The starting design is a 119-residue nanobody that sits against helices and a short strand of a DUF4160 domain-containing protein from Bacteroidota. None of the binders here has been made or tested, and both the structures and the effects on binding are computed.

Target sequence: MPTLFIIFGLRFYFYADEHLPIHIHIENGDGRAKINIDPIKTVYNKGIKPQDIKKAIRIIETYQDEIIEKWNEFHGE

Starting nanobody: EVQLVESGGGLVKPGGSLRLSCAASGFTTPILIMFWFRQAPGKEREFVSAILTNGRTFYADSVKGRFTISRDNAKNSLYLQMNSLRAEDTAVYYCVTLVLGPYNFENYWGQGTLVTVSS

Modelled complex:
């Protein structure tokens, strides 16, 4: 499962065999979460602190297009 | 040909201030996120601050309220205003960028500038 980047102690990554809708996974020492990209929506959060989810959402909002571009490259779409 | 050059480090007494600068050059794609990281002797590198292209900022709890990050997108310059400095702020400070590369998101690191806070 390739890592896109690590920021604020959060690992942002895709699964190798992903299905629509486009989403990104994040994790840290506290837990993990899945966030849809279009629209941006938390699918689940298992243990990541609210302040860390807010940081993740702000990053995703700002760089949505770049994340979608990399999702398409990883999945050949 | 990508270069990140930090400057502004030095020796300062506790309670003092310093302003760090970073000049970024040679980037062919937009710099998405600019960061300051630091590494004290014998310790791992730690996050200090980040600023996004839209101006949104993030700070480590240890520096919040004392440090201010800013960027000049026209010059590709990054700044860190450090106030109320403490001995524990002693570290090599690194300018770091996240860019959208041709194959993946890429990080670039500067050479670092030393900040020493001592009586």
């Amino acid at each position: 499962m390739p890592t896109l980047f690590i920021i604020f102690g959060l690992r942002f990554y895709f699964y190798a065999d992903e299905h629509l809708p486009i989403h990104i996974h994040i994790e840290n020492g506290d837990g993990r979460a899945k966030i849809n990209i279009d629209p941006i929506k938390t699918v689940y959060n298992k243990g990541i602190k609210p302040q860390d989810i807010k940081k993740a959402i702000r990053i995703i909002e700002t760089y949505q297009d770049e994340i979608i571009e990399k999702w398409n490259e990883f999945h050949g779409e | 040909e990508v270069q990140l050059v930090e400057s502004g480090g030095g020796l300062v007494k506790p309670g003092g201030s310093l302003r760090l600068s970073c000049a970024a050059s040679g980037f062919t794609t937009p710099i998405l996120i600019m960061f300051w990281f630091r590494q004290a002797p014998g310790k791992e590198r730690e996050f200090v601050s980040a600023i996004l292209t839209n101006g949104r900022t993030f700070y480590a709890d240890s520096v919040k309220g004392r440090f201010t990050i800013s960027r000049d997108n026209a010059k590709n310059s990054l700044y860190l205003q450090m106030n109320s400095l403490r001995a524990e702020d002693t570290a090599v400070y690194y300018c770091v960028t996240l860019v959208l590369g041709p194959y993946n998101f890429e990080n670039y690191w500067g050479q670092g500038t030393l900040v020493t806070v001592s009586s």

Numbering runs sequentially along each chain, with no antibody scheme. From CDR1, the nanobody's L32, I33 and F35 together cover target I7, Y63 and E66. Framework residue F47 and CDR2 residues A50 and F58 gather around target F8, while CDR2 also lies along the target's helical stretch from K55 to Y63. From CDR3, L98, L100, G101 and F105 meet target L4 and F5 on the strand and E66 and K70 on the helical surface.

Each trial makes one change to the baseline, the best design so far, and is compared with it.

## Trial 1: position 52

Changing L to F at position 52 is predicted to be very unfavorable for binding. In CDR2, L52 rests against target I59, T62 and Y63. The variant cannot be placed reliably, so its contacts are unknown, though a rigid ring may be too bulky here. The baseline keeps L52.

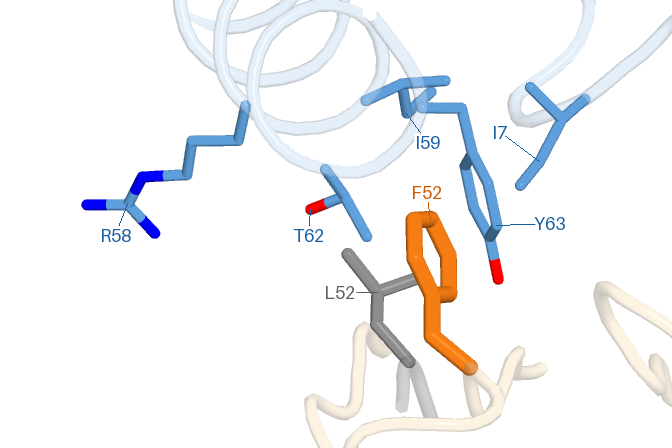
L to F at position 52 beside target I7, R58, I59, T62 and Y63, with the old side chain gray, the new one orange and target residues blue. Dashes in these pictures mark polar contacts in a single prediction; some don't hold up in repeat predictions, and the text doesn't count them.

## Trial 2: position 56

With R to I at position 56, the predicted advantage goes to the variant. The CDR2 arginine lies against target R58, putting positive charges close together, while isoleucine only grazes target R58 and T62. Relief from repulsion probably outweighs the reduced contact. This variant becomes the baseline.

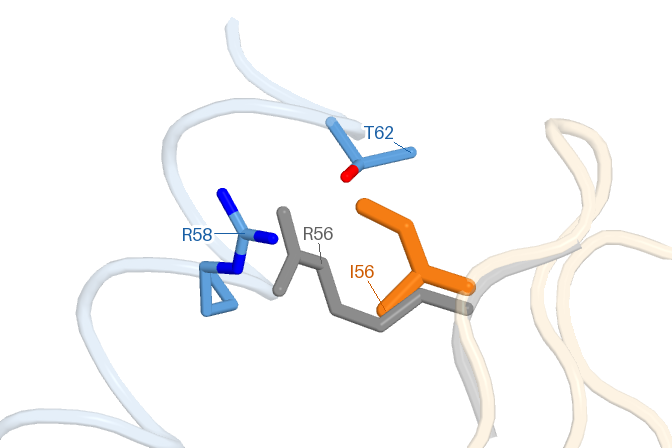
R to I at position 56, with target R58 and T62.

## Trial 3: position 52

On the new baseline, L to F at position 52 is expected to weaken binding. The ring keeps leucine's contacts with target I59, T62 and Y63 and adds R58, while binder F58 loses touch with target I59. The larger side chain may crowd this patch, which would fit both trials of it. L52 stays.

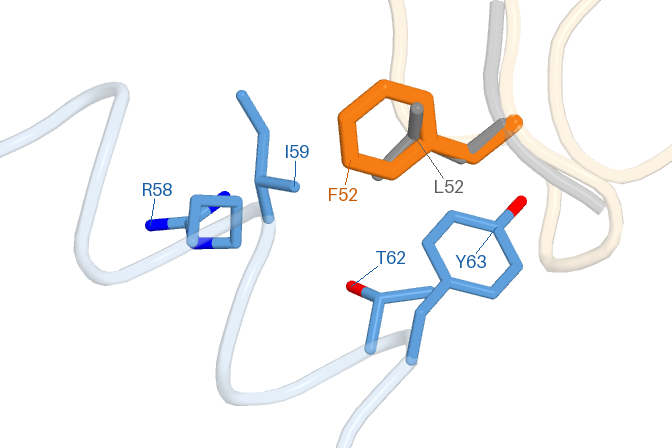
L to F at position 52, with target R58, I59, T62 and Y63.

## Trial 4: position 105

Predicted binding is impaired by F to Y at position 105. In CDR3, F105 bridges the target's strand, at L4 and F5, and its helical residues E66 and K70. Tyrosine keeps only the strand side, and binder F58 and L100 lose contact with target I59 and E66, respectively. The added hydroxyl seems hard to accommodate, and F105 remains.

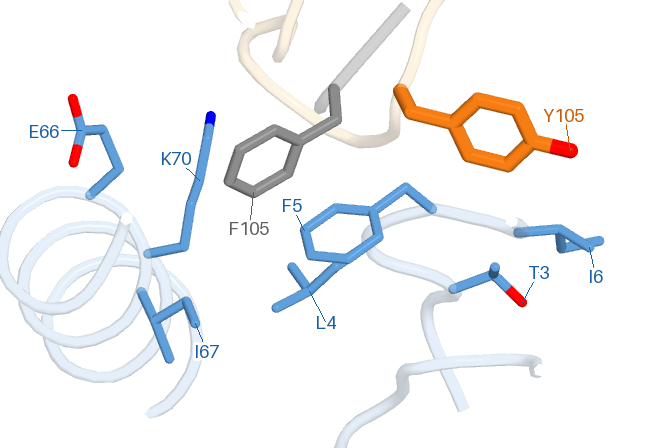
F to Y at position 105 among target T3, L4, F5, I6, E66, I67 and K70.

## Trial 5: position 102

The computed effect of P to T at position 102 is neutral. The CDR3 proline only brushes target K70 and E73, whereas threonine makes a backbone hydrogen bond to K70. Binder F105 gains a backbone-to-backbone hydrogen bond with target L4, but binder N104 loses its bond to the backbone of target T3. These shifts may cancel out, and the baseline keeps P102.

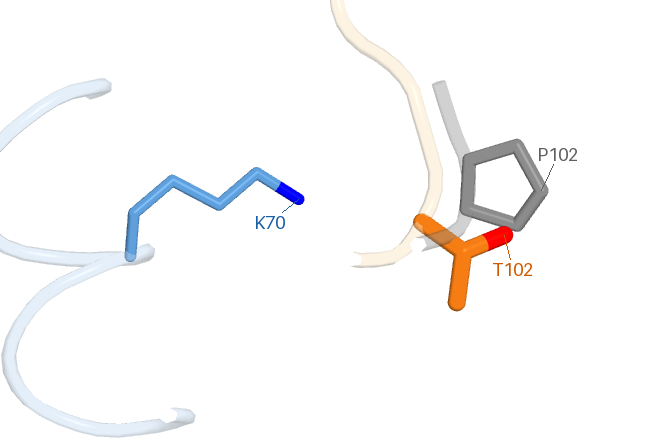
P to T at position 102, with target K70.

## Trial 6: position 98

L to M at position 98 gives the variant a large predicted advantage over the baseline. Both side chains lie against target F5. Elsewhere in CDR3, P102 gains a backbone hydrogen bond to target K70, and F105 bonds backbone to backbone with target L4. Binder N104 loses its bond to target T3, and F105 its contact with target K70.

Flexible, unbranched methionine may fit better against the aromatic ring. Similar hydrogen bond shifts bring no benefit in trial 5, so they alone are unlikely to explain the gain. M98 joins I56 in the baseline.

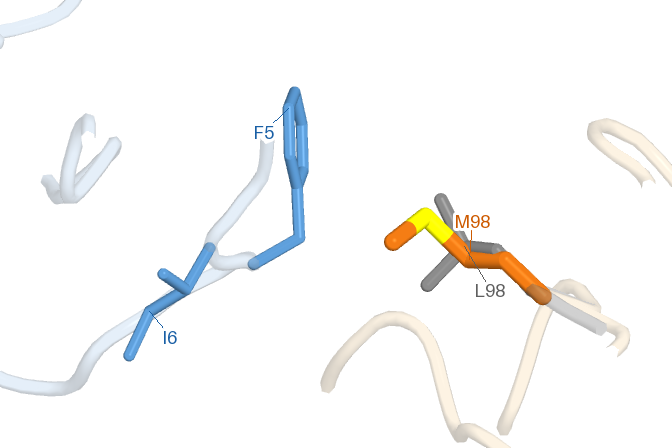
L to M at position 98, with target F5 and I6.

## Trial 7: position 35

F to P at position 35 is expected to weaken binding sharply. F35 presses against target I7, which proline hardly reaches. Binder A50, F58 and F105 also lose contact with target F8, I59 and E66, respectively, although binder N54 gains packing against T62. Proline removes both the aromatic surface and a backbone hydrogen bond donor, which could unsettle the wider binding face. F35 stays.

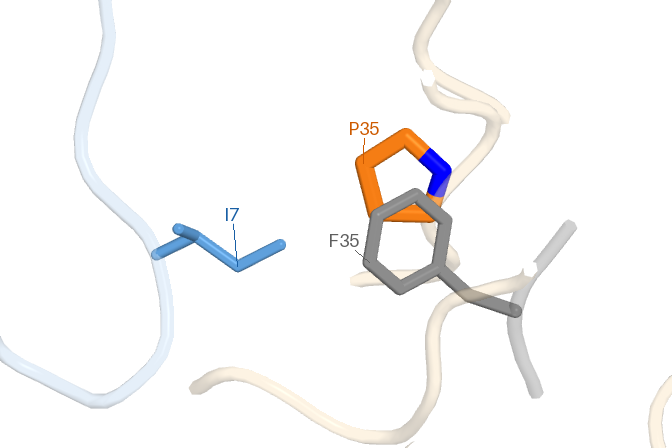
F to P at position 35, with target I7.

## Trial 8: position 58

Modelled binding is severely impaired by F to L at position 58. This CDR2 ring spans target F8, K55, R58 and I59. The leucine variant yields no trustworthy arrangement of the complex, so it is only an inference that a smaller hydrophobic side chain cannot cover the same patch. The change is dropped.

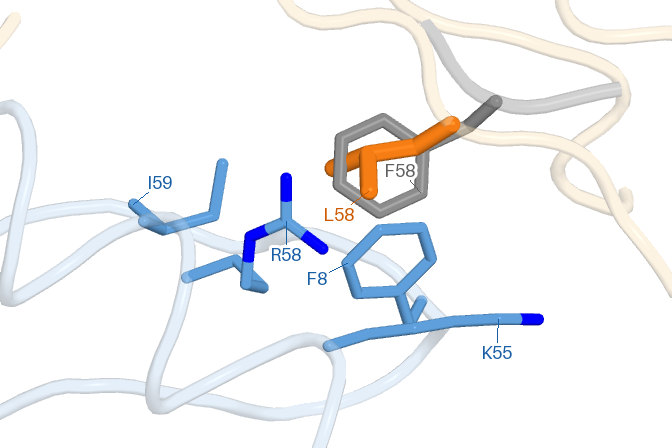
F to L at position 58, with target F8, K55, R58 and I59.

## Trial 9: position 33

Changing I to V at position 33 is predicted to be neutral. Though shorter by a carbon, valine keeps this CDR1 position in contact with target I7 and Y63. Binder F58 loses contact with target I59, which suggests that this loss alone need not be costly. The baseline retains I33.

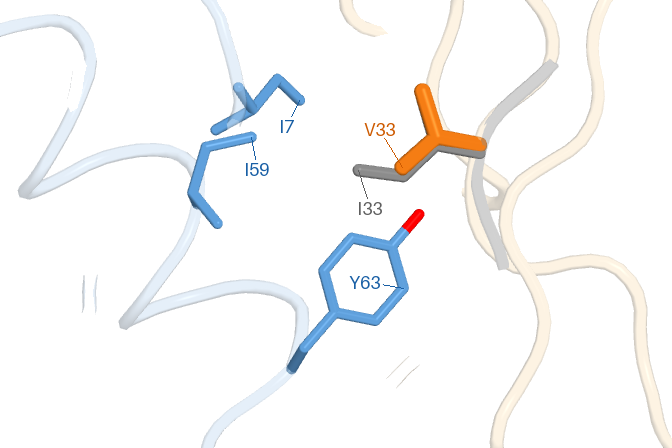
I to V at position 33, with target I7, I59 and Y63.

## Trial 10: position 105

With M98 now present, F to Y at position 105 leaves a large predicted advantage with the baseline. Tyrosine keeps the backbone bond to target L4 and the packing with L4 and F5, adds T3 and I6, and loses E66. Farther away, binder L52 and F58 lose contact with target I59, and binder T53 loses a hydrogen bond to target Y63.

In both trials, tyrosine holds the strand and lets go of the helical surface, perhaps shifting the whole nanobody. F105 stays.

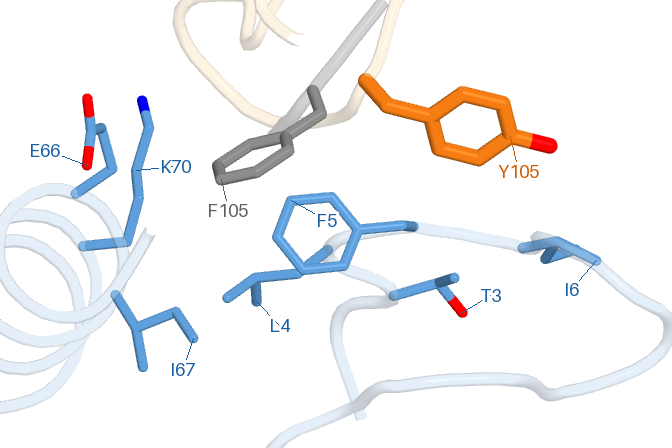
F to Y at position 105, with target T3, L4, F5, I6, E66, I67 and K70.

## Trial 11: position 102

P to E at position 102 is expected to leave binding about the same. Both residues hydrogen-bond to target K70 through the backbone, and no salt bridge appears despite the opposite charges of glutamate and lysine. Together with the threonine result, this suggests that the side chain matters little here. P102 remains.

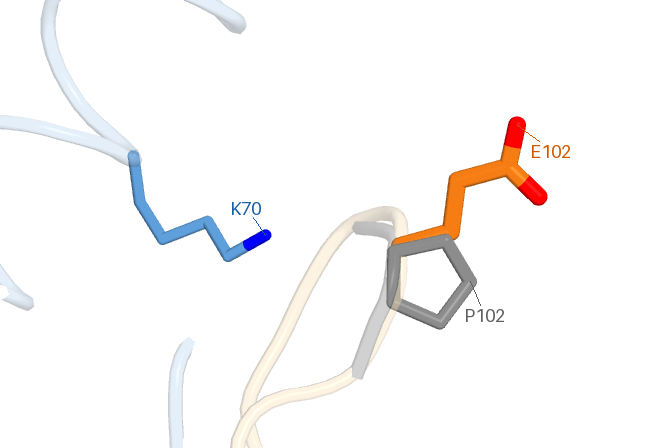
P to E at position 102, with target K70.

## Trial 12: position 58

Predicted binding is greatly impaired by F to E at position 58. Glutamate keeps the contact with target F8 but loses K55, R58 and I59. An acid might look well matched to the nearby lysine and arginine, yet those side chains also offer long hydrocarbon stems. As with leucine, the likely problem is the missing broad, flat ring. F58 stays.

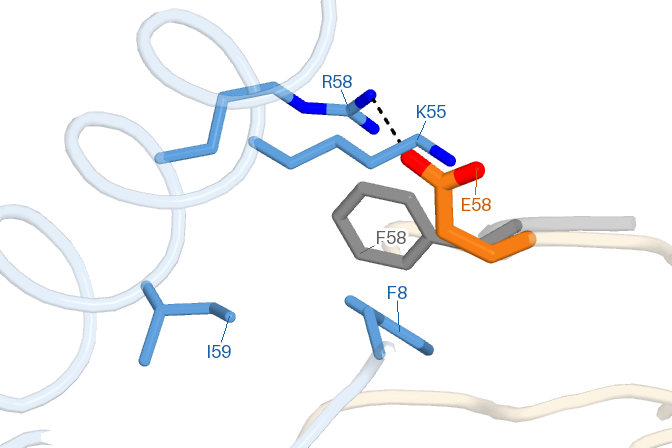
F to E at position 58, with target F8, K55, R58 and I59.

## Trial 13: position 104

The computed effect of N to L at position 104 is strongly unfavorable. In CDR3, asparagine rests on target L4. Leucine reaches target P2 as well, while binder Y103 gains a backbone hydrogen bond to target K70 and binder F105 regains contact with that lysine. These added contacts do not explain the drop. The baseline keeps N104.

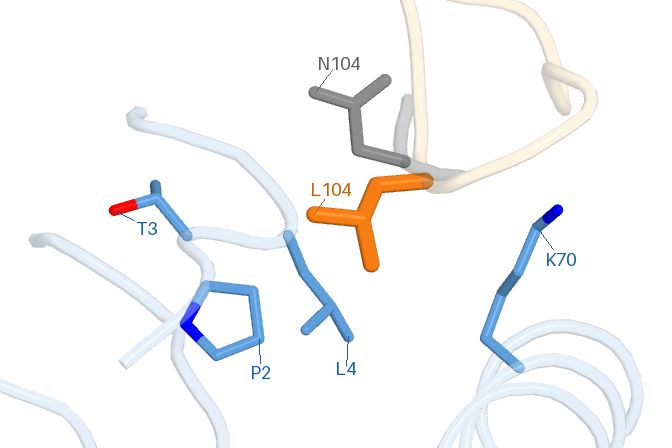
N to L at position 104, with target P2, T3, L4 and K70.

## Trial 14: position 100

Against L to F at position 100, the baseline holds a large predicted advantage. Either CDR3 side chain lies across target E66 and K70, so the contacts offer no clear cause. The ring may simply be too large or stiff for this spot. L100 remains.

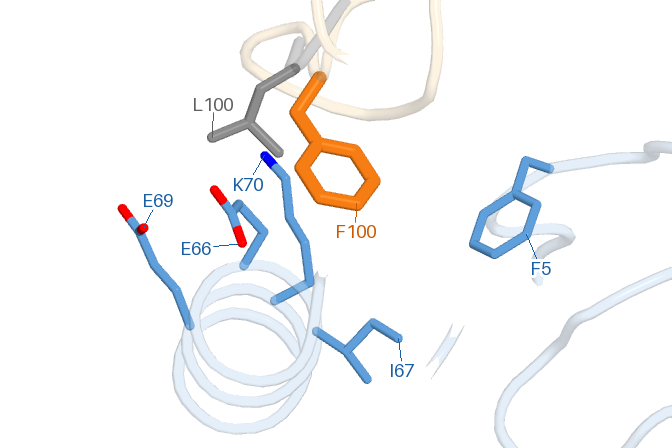
L to F at position 100, with target F5, E66, I67, E69 and K70.

## Trial 15: position 53

T to Y at position 53 is expected to leave binding roughly unchanged. The backbone hydrogen bond from this CDR2 position to target Y63 survives, but threonine's additional bond and packing there disappear, as does the bond from binder N54 to target T62. Those interactions appear dispensable, or are offset in some unseen way. The change is not carried forward.

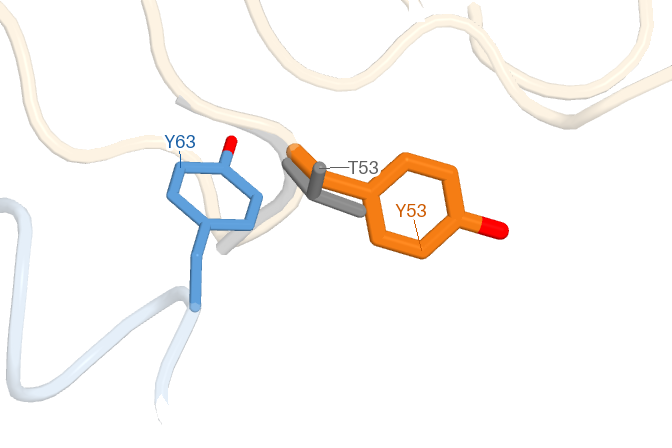
T to Y at position 53, with target Y63.

## Trial 16: position 32

Modelled binding is impaired by L to M at position 32. In CDR1, methionine preserves leucine's backbone hydrogen bond and packing with target Y63 and also reaches target E66. The contacts leave the decline unexplained, though holding a more flexible side chain still may carry a cost. L32 stays.

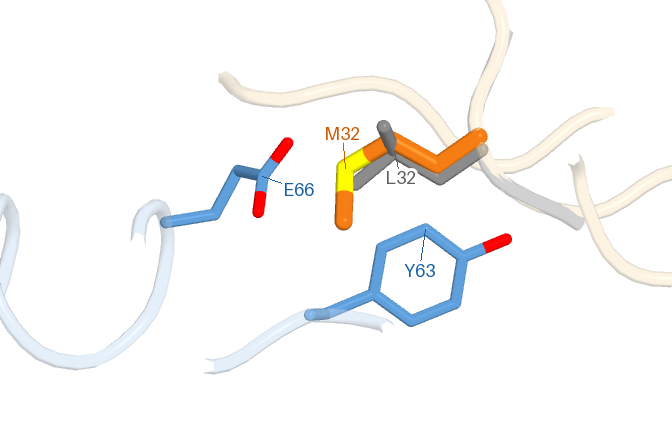
L to M at position 32, with target Y63 and E66.

## Trial 17: position 103

Changing Y to F at position 103 has a neutral predicted effect. With or without its hydroxyl, this CDR3 ring only skims target L4 and K70, so the hydroxyl probably contributes little. The baseline keeps Y103.

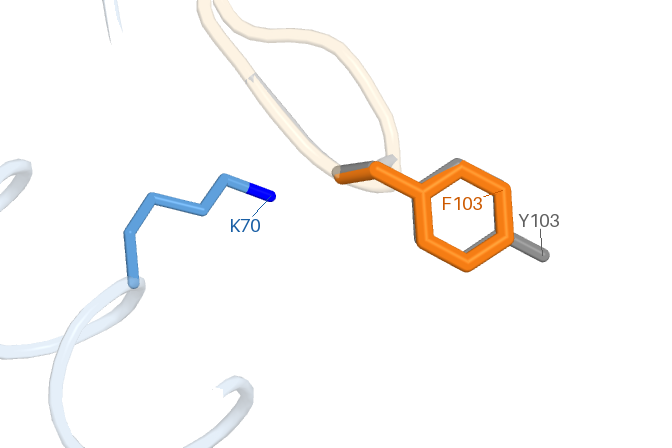
Y to F at position 103, with target K70.

## What the predictions favor

The best design in the series carries R to I at position 56 and L to M at position 98. Its predicted binding is far better than that of the start, and its modelled interface is moderately confident.

Final nanobody: EVQLVESGGGLVKPGGSLRLSCAASGFTTPILIMFWFRQAPGKEREFVSAILTNGITFYADSVKGRFTISRDNAKNSLYLQMNSLRAEDTAVYYCVTMVLGPYNFENYWGQGTLVTVSS

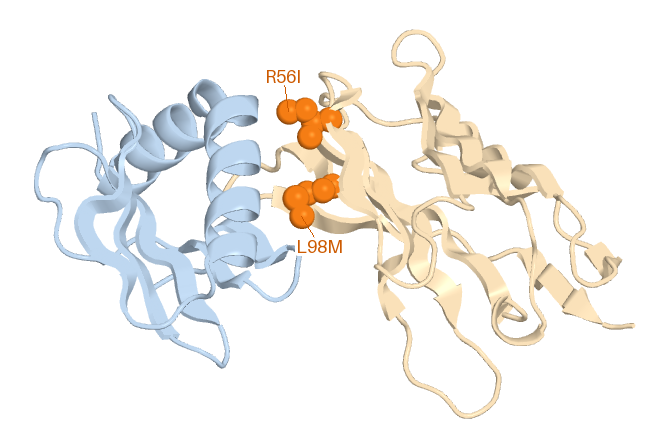
The whole final complex, with the target pale blue, the binder pale orange and the side chains that differ from the start shown as orange spheres.

Against this target, the predictions favor a closely fitted, largely hydrophobic face. Phenylalanines appear to carry much of it: binder F35 on target I7, F58 between target F8 and the K55 to I59 stretch, and F105 between the target's strand and E66. Along the helical surface, leucine is preferred at binder positions 32, 52 and 100. Methionine is preferred at position 98, facing target F5, and uncharged isoleucine at position 56, beside target R58. Backbone hydrogen bonds to target L4, Y63 and K70 accompany this packing, while binder positions 33, 53, 102 and 103 tolerate the substitutions tried.

In the binder, the predictions argue against a positive charge at 56, a bulky ring at 52 or 100, a hydroxyl on the ring at 105, proline at 35, loss of the ring at 58, and leucine in place of N104. Several poorer variants touch more of the target than their baseline does, so the shape and chemistry of a side chain seem a better guide here than how far it reaches.